# Tuning a minibinder against PemK, swap by swap

Target, the growth inhibitor PemK from Parvularculaceae: MSLPDPVPGLVIRHAFLWSHEAARGQSEAAKTRPCAIVVAAAQGENGALRVTVAPITHSPPEDETTCVELPAEIARELGFDDDRQWLRFDELNYFDWPGFDLSPVPGESGRYDYGMLPRRFFETAKALILARIRAGKRTSIVNRNV

Starting binder, 74 residues: MRFEEMSSEELRALFREILEAARRRGVAPTDRVWEKGERYSDAELARLLELTARAGGSPAAMGSWFRFLLEDDR

Predicted structure:
Amino acid sequence: MSLPDPVPGLVIRHAFLWSHEAARGQSEAAKTRPCAIVVAAAQGENGALRVTVAPITHSPPEDETTCVELPAEIARELGFDDDRQWLRFDELNYFDWPGFDLSPVPGESGRYDYGMLPRRFFETAKALILARIRAGKRTSIVNRNV
Amino acid sequence: MRFEEMSSEELRALFREILEAARRRGVAPTDRVWEKGERYSDAELARLLELTARAGGSPAAMGSWFRFLLEDDR
């Protein structure tokens, strides 16, 4: 089986763990969901890749600075439904690739990614992430290498 | 680590060290990354270091985060 190369903007299916779940002592996510890779970095001499992912969710934001809505055409290109969806970047997970519970995309054996976020959309998310960090806004990060 | 408690000199030295370490690992941050980081306030730079340390765990990973966040030209 051949896994995709983990690069920024790639959308994978990951067992994403929310910060409130981790705070309650959960070590396993309730379900898998589409997640976008924001950073992939080599770890030391062994070449292991550490990826940080942001979840895609149908939950409307209470704070618009935490997310960016996926335009319908992007969602369709990734094979998503027609419901509104947001890339949420105030909640992140990281793990060493390929990680626990990387799941195949539904309906296709052997496929482990939905495709890439368009560059212009991804650049919008980057600008918002940076703005939040500079302003001192909270970003939760959960280590999945347990 | 409490980056917000570091002196300005220590904070800036650490930032440069991290970018240099990332460069040695083949993550080649551009002059723009150096330039943007140098222009941030101590508080902003401390916040960047804190987040990237929590997410990266190594100088190369922290450098990759800086490249991701700061290499964005319009």

The site on PemK spans strands carrying Val38, Val39, Ala41, Arg50, Thr52, Leu92, Tyr94 and Ile141, and a helical stretch presenting Lys126, Ile129, Leu130, Ile133 and Arg134. The binder meets it mainly through helices 3 and 4 and the loop between them.

All structures and effects on binding here come from computer prediction, not from the bench. Each variant is compared with the baseline, the best design up to that point.

## Arg47→Asn + Leu48→Phe + Ala55→Lys + Leu69→Ile

Predicted affinity falls sharply, and the model cannot place the binder reliably. In the baseline, Arg47 hydrogen-bonds to the backbone of the target's Arg134, Leu48 and Leu69 both touch its Ile133, and Ala55 touches its Ile141. Reshaping those hydrophobic contacts, shortening the arginine or adding charge near Ile141 could each be responsible.

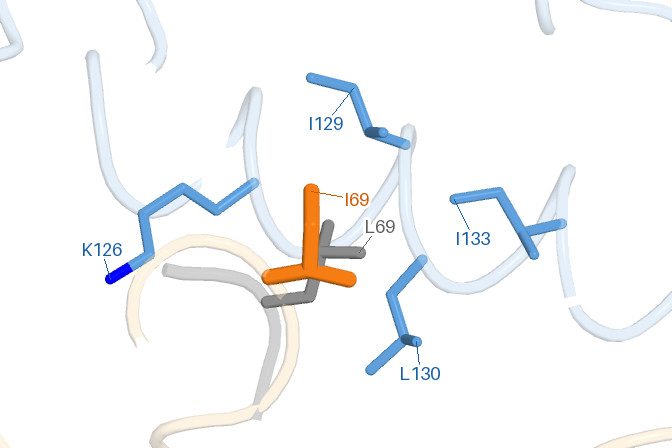
Leu69→Ile, overlaid on the earlier pose near the target's Ile129, Leu130 and Ile133, with the old side chain gray, the new one orange and target residues blue. Only one of the repeated predictions is pictured each time, with dashes for its possible hydrogen bonds; a bond that most other predictions lack is treated as absent in the text.

## Tyr40→Arg + Arg47→Phe + Gly56→Ser + Phe68→Gln

This set is predicted to be strongly deleterious and leaves the binding mode uncertain. Phe68 lies among the target's Val38, Val39, Phe122 and Ile129, where a polar amide seems a poor substitute. The variant also puts a positive charge where Tyr40 meets the target's Arg134 and removes Arg47's hydrogen bond donor, so no single cause stands out.

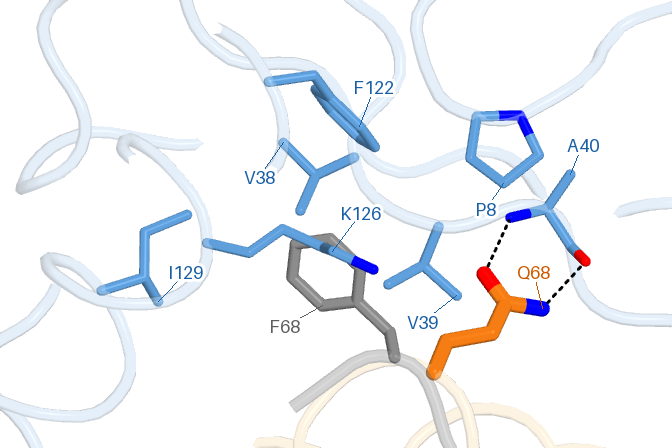
Phe68→Gln with the target's Val38, Val39, Phe122, Lys126 and Ile129.

## Leu51→Phe + Phe68→Val

Predicted affinity rises, and this pair becomes the baseline. On helix 3, Phe51 keeps leucine's contacts with the target's Ile133, Thr139 and Ile141 and also reaches Leu92. On helix 4, Val68 gives up the target's Val38, Phe122 and Ile129 but holds Val39 and Lys126, including a backbone hydrogen bond to the latter.

Moving bulk between the helices may let them seat better, although neither swap can be credited alone. Neighbors adjust too: the binder's Arg47 gains the target's Ile133, while its Trp65 and Leu69 lose some contact.

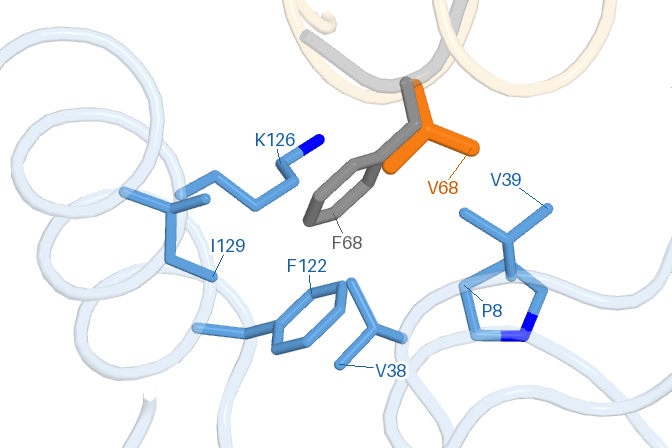
Phe68→Val with the target's Val38, Val39, Phe122, Lys126 and Ile129.

## Arg25→Glu + Leu70→Tyr

Here predicted affinity falls steeply. Arg25, on helix 1, hydrogen-bonds to the backbone of the target's Gly44, whereas Glu25 finds no lasting partner. Tyr70 touches the target's Leu130 just as leucine does. The lost bond is one possible cause, but the charge reversal or the bulkier ring could also matter.

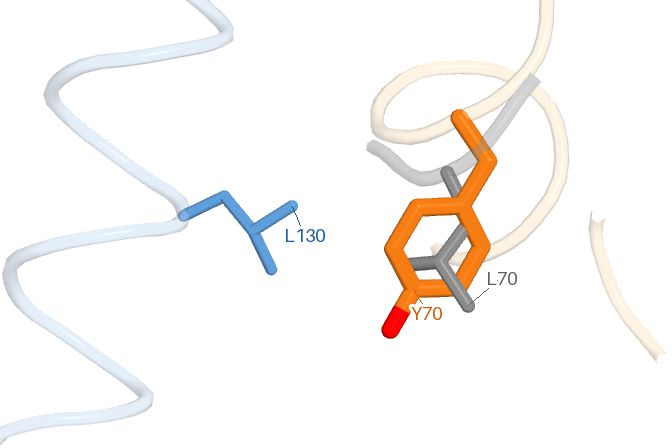
Leu70→Tyr beside the target's Leu130.

## Phe51→Ile

This single swap is predicted to be highly deleterious, with no dependable docking. Phe51 spans the target's Leu92, Ile133, Thr139 and Ile141. Isoleucine is also hydrophobic, but it is shorter and, unlike leucine or phenylalanine, branches right next to the backbone. That suggests shape matters here as well as greasiness.

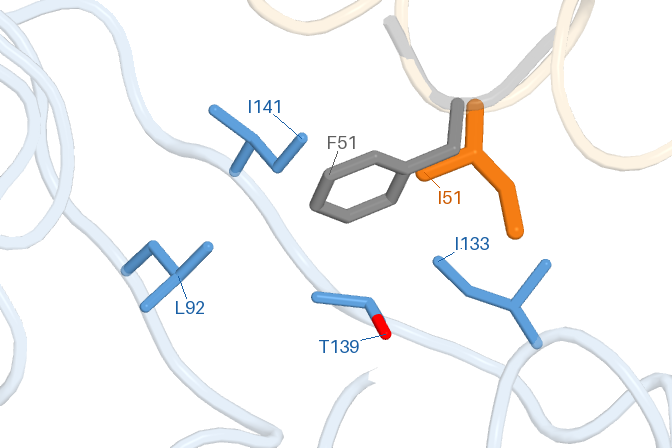
Phe51→Ile among the target's Leu92, Ile133, Thr139 and Ile141.

## Phe51→Arg + Trp65→Ala

The model predicts a large loss of affinity and settles on no clear complex. Arginine brings charge to the mostly nonpolar patch under Phe51, while alanine removes the indole covering the target's Val38, Val39 and Thr52. Both changes plausibly weaken the hydrophobic center of the interface.

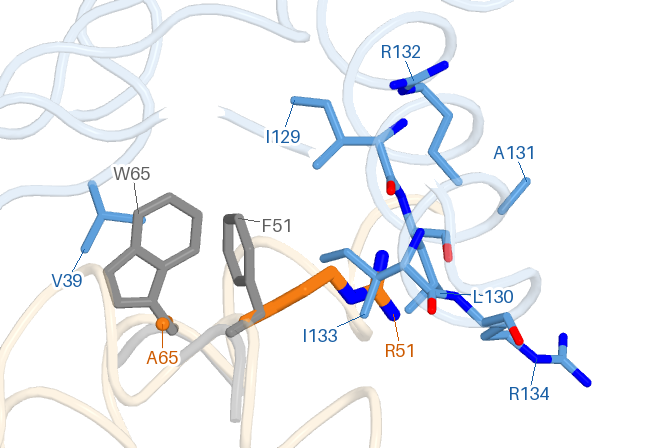
Phe51→Arg + Trp65→Ala, overlaid on the earlier pose near the target's Val39, Ile129 and Ile133.

## Glu44→Met + Phe51→Tyr

Together these are predicted to be strongly deleterious. Met44 touches the target's Leu130, Ile133 and Arg134 but cannot make glutamate's salt bridge to Arg134. Tyr51 keeps the target's Ile133 and Thr139 and loses Leu92 and Ile141, perhaps because its hydroxyl is awkward to bury. The binder's Tyr40 and Arg47 also lose contacts, so methionine's added reach comes with losses all around it.

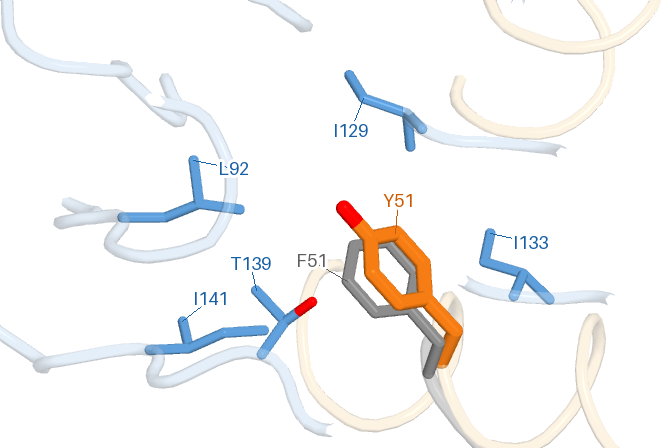
Phe51→Tyr with the target's Leu92, Ile133, Thr139 and Ile141.

## Glu44→Pro + Leu69→Lys

Predicted affinity falls a long way, and the binder's position becomes unclear. Proline removes the salt bridge to the target's Arg134 and may distort helix 3. Lysine replaces a leucine resting against the target's Ile129 and brings positive charge near its Lys126. Either could be costly.

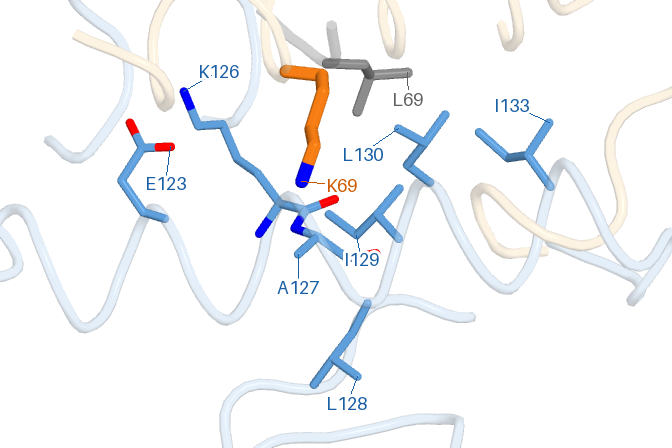
Leu69→Lys, overlaid on the earlier pose near the target's Lys126, Ile129, Leu130 and Ile133.

## Ala55→Phe

This swap is predicted to be beneficial and joins the baseline. Ala55, in the loop after helix 3, only grazes the target's strands. Phenylalanine settles against Thr52, Leu92, Tyr94 and Ile141 there, apparently filling a largely hydrophobic space that a methyl group leaves open. Meanwhile the binder's Phe51 lets go of the target's Leu92, and its Leu69 regains Leu130.

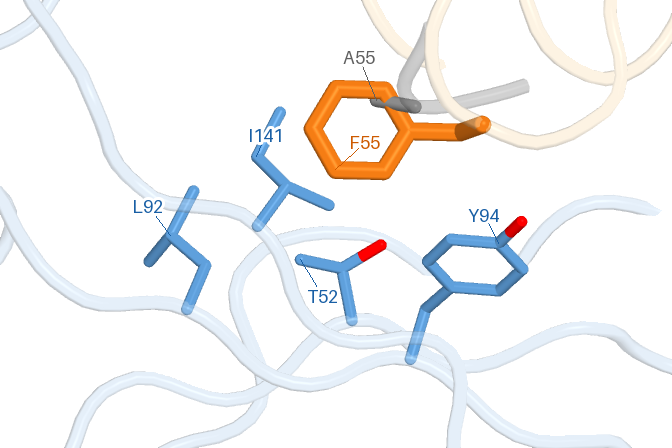
Ala55→Phe with the target's Thr52, Leu92, Tyr94 and Ile141.

## Gly57→Thr + Asp73→Pro

A large fall in predicted affinity follows. Neither glycine nor threonine at loop position 57 holds a contact with PemK. In the tail, Asp73 brushes the target's Arg119 and Pro73 rests on its Glu123, while the binder's Leu69 slips off Leu130. These small shifts do not explain the drop well; the loop may need backbone angles that favor glycine.

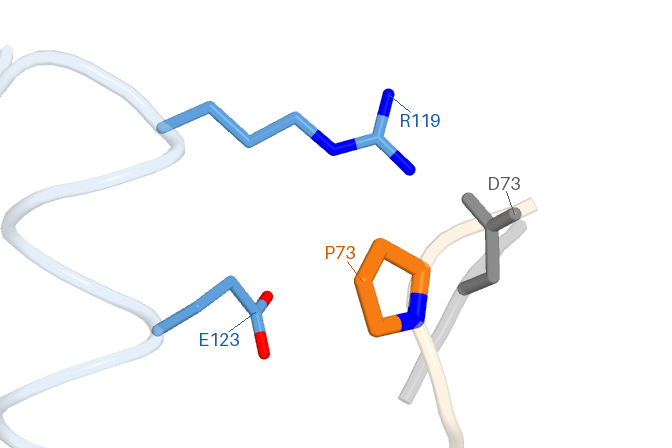
Asp73→Pro near the target's Arg119 and Glu123.

## Arg25→Glu + Arg47→Val

The pair is predicted to be very deleterious, with no trustworthy placement. Arg25 only skims the target's Gly44 in this baseline. Arg47, however, lies along the target's Ile133, Ala135 and Gly136 and hydrogen-bonds to the Arg134 backbone. Valine lacks both the length and the donor groups, though Glu25 may share the blame.

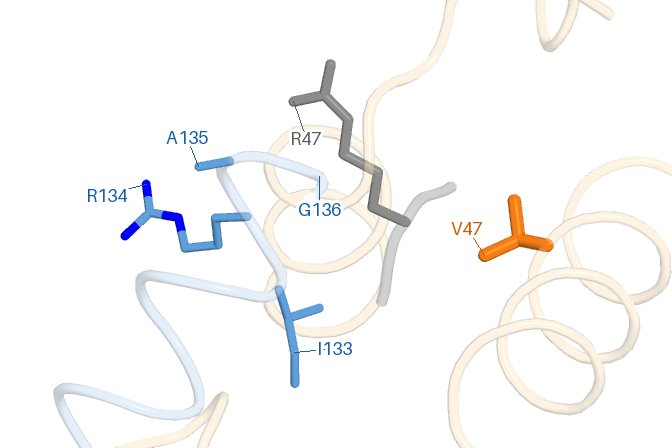
Arg47→Val, overlaid on the earlier pose beside the target's Ile133, Arg134, Ala135 and Gly136.

## Tyr40→Met + Ala53→Ser + Ala60→Leu + Ala61→Val

Predicted affinity rises, and all four swaps carry forward. On helix 4, two alanines that hardly reach PemK give way to firmer contacts: Leu60 against the target's Ala42 and Gln43, and Val61 against its Ala41 and Arg50. Met40 touches the target's Arg134 less than tyrosine does, and position 53 stays off the interface. The extra nonpolar coverage from 60 and 61 is the likeliest explanation, but it is not isolated.

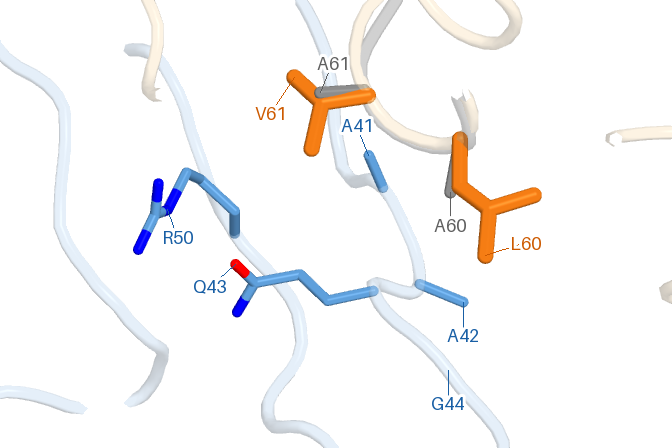
Ala60→Leu + Ala61→Val with the target's Ala41, Ala42, Gln43 and Arg50.

## Met40→Leu + Arg47→Ile + Phe55→His + Leu60→Met

This combination is predicted to be severely deleterious and yields no convincing complex. Ile47 cannot make arginine's hydrogen bond, and His55 offers a smaller, more polar ring to the target's Leu92, Tyr94 and Ile141. The swaps at 40 and 60 look chemically milder, though their share is unknown.

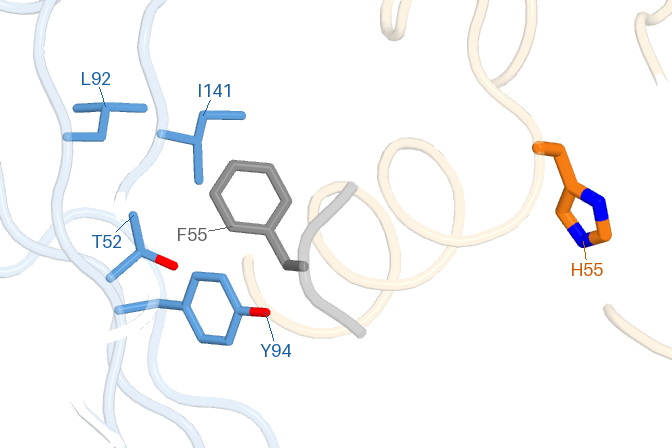
Phe55→His, overlaid on the earlier pose with the target's Thr52, Leu92, Tyr94 and Ile141.

## Ala28→Glu

The swap is predicted to be neutral, so the baseline keeps alanine. Neither side chain at this loop position engages PemK, and the new charge probably just faces solvent.

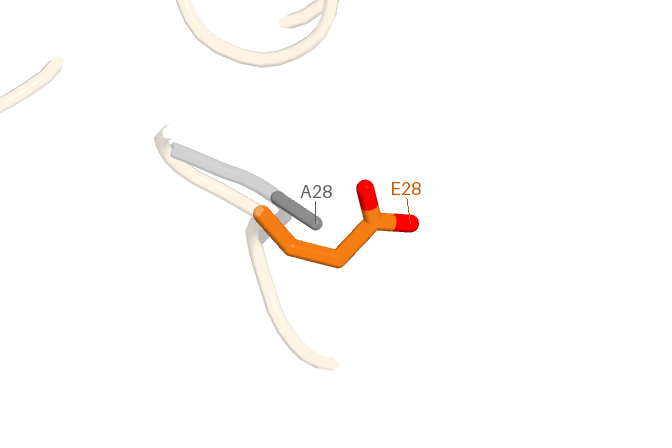
Ala28→Glu, with no target residue close enough to draw.

## Leu48→Tyr + Trp65→Ser + Asp73→Arg + Arg74→Glu

Predicted affinity falls heavily, and the docking is unresolved. Serine is too small and polar to replace Trp65 across the target's Val38, Val39, Thr52 and Leu92, and Tyr48 may crowd its Ile133. Glu74 would remove a like-charge pairing with the target's Arg119, but Arg73 could create another, and any benefit is hidden by the overall loss.

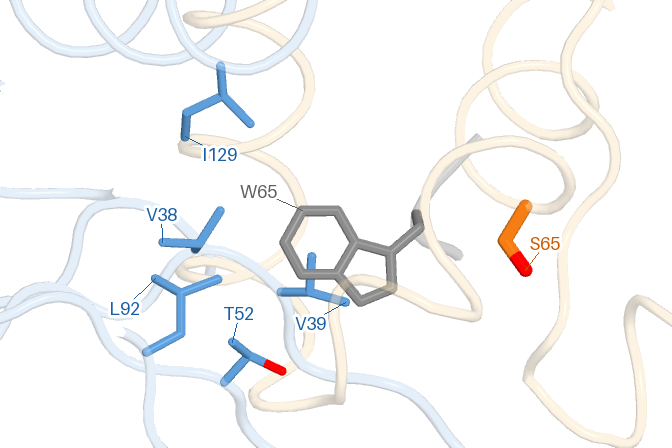
Trp65→Ser, overlaid on the earlier pose with the target's Val38, Val39, Thr52 and Leu92.

## Thr52→Ala + Asp73→Pro

Predicted affinity holds about level, and the baseline stays. The binder's position 52, on helix 3, makes no steady contact with either side chain. Pro73 leans on the target's Glu123, which aspartate only grazes, with no evident payoff.

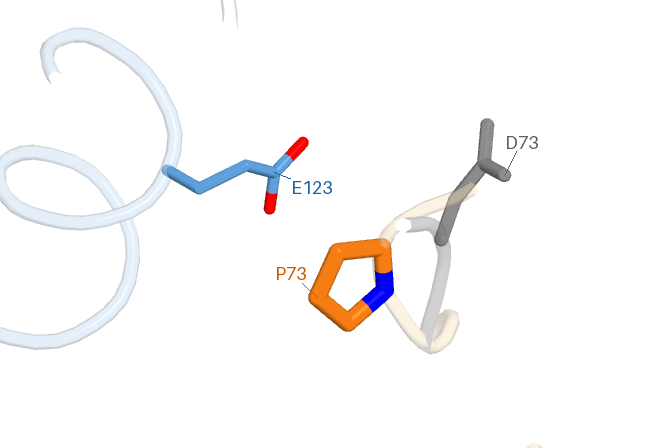
Asp73→Pro beside the target's Glu123.

## Arg54→Ala + Phe55→Arg + Trp65→Leu + Val68→Ala

These swaps are predicted to be strongly deleterious, and no reliable arrangement emerges. Ala54 cannot supply arginine's hydrogen bond to the backbone of the target's Thr139, and Arg55 puts charge in the hydrophobic space near its Leu92. Leu65 and Ala68 both shrink side chains covering the target's Val39. The damage may well be cumulative.

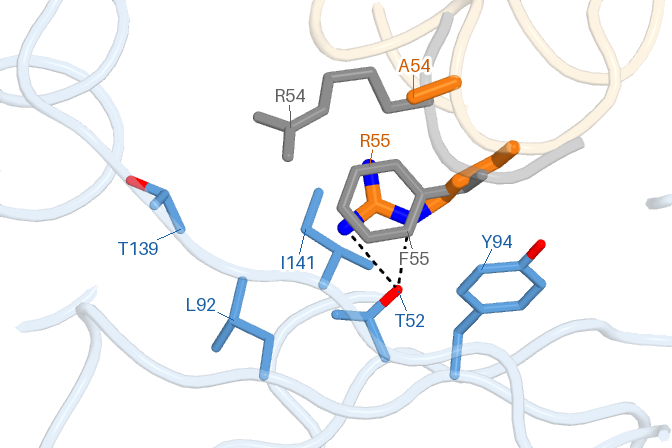
Phe55→Arg + Arg54→Ala with the target's Leu92, Tyr94, Thr139 and Ile141.

## Asp73→Pro

On its own, this swap is predicted to be neutral and is not kept. Proline again trades light contact with the target's Arg119 and Glu123 for a closer fit against Glu123. That points to Gly57→Thr as the cause of the earlier drop when the two were paired, although that baseline was different.

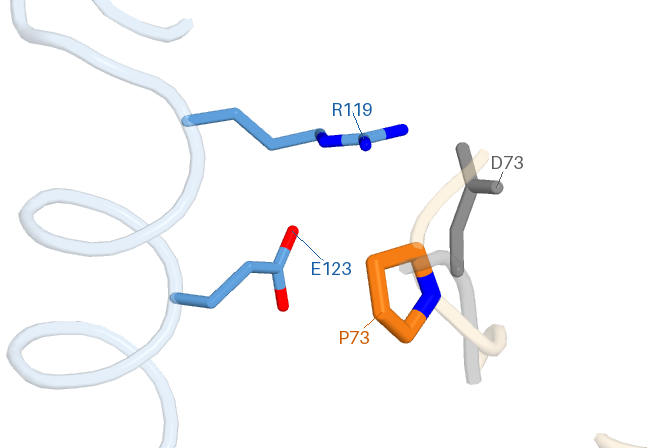
Asp73→Pro with the target's Arg119 and Glu123.

## The best design and what PemK wants

The best design carries Tyr40→Met + Leu51→Phe + Ala53→Ser + Ala55→Phe + Ala60→Leu + Ala61→Val + Phe68→Val. Its predicted binding is far better than the starting binder's, and its interface is modelled with confidence.

Final sequence: MRFEEMSSEELRALFREILEAARRRGVAPTDRVWEKGERMSDAELARLLEFTSRFGGSPLVMGSWFRVLLEDDR

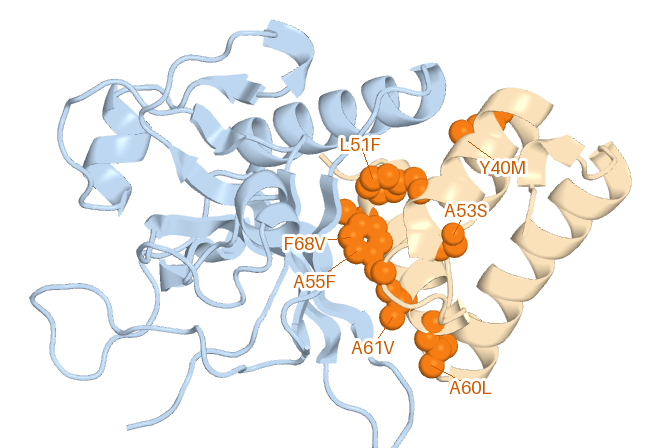
The whole final complex, with the target pale blue, the binder pale orange and side chains that differ from the start as orange spheres.

The predictions favor a well-fitted hydrophobic center. The clearest evidence from single swaps is for the binder's Phe51, against the target's Ile133 and Thr139, and Phe55, against its Thr52, Leu92, Tyr94 and Ile141. Trp65 covers the target's Val38 and Val39, with the smaller Val68 sufficient beside it. Medium-sized aliphatic side chains suit the rest: Leu48, Leu69 and Leu70 along the target's helix, and Leu60 and Val61 around its Ala41 and Ala42.

At the rim, the models favor keeping the binder's Glu44 for its salt bridge to the target's Arg134, and Arg47 and Arg54 for hydrogen bonds to the target's backbone. These positions, like Trp65, change only alongside others, so their individual importance is inferred.

The predictions argue against isoleucine at binder position 51 and, less directly, against polar or charged residues in the hydrophobic center, shrinking Trp65, glutamate at 25 and threonine at 57. Binder positions 28, 52 and 73 tolerate the swaps tried in the last baseline but show no predicted gain.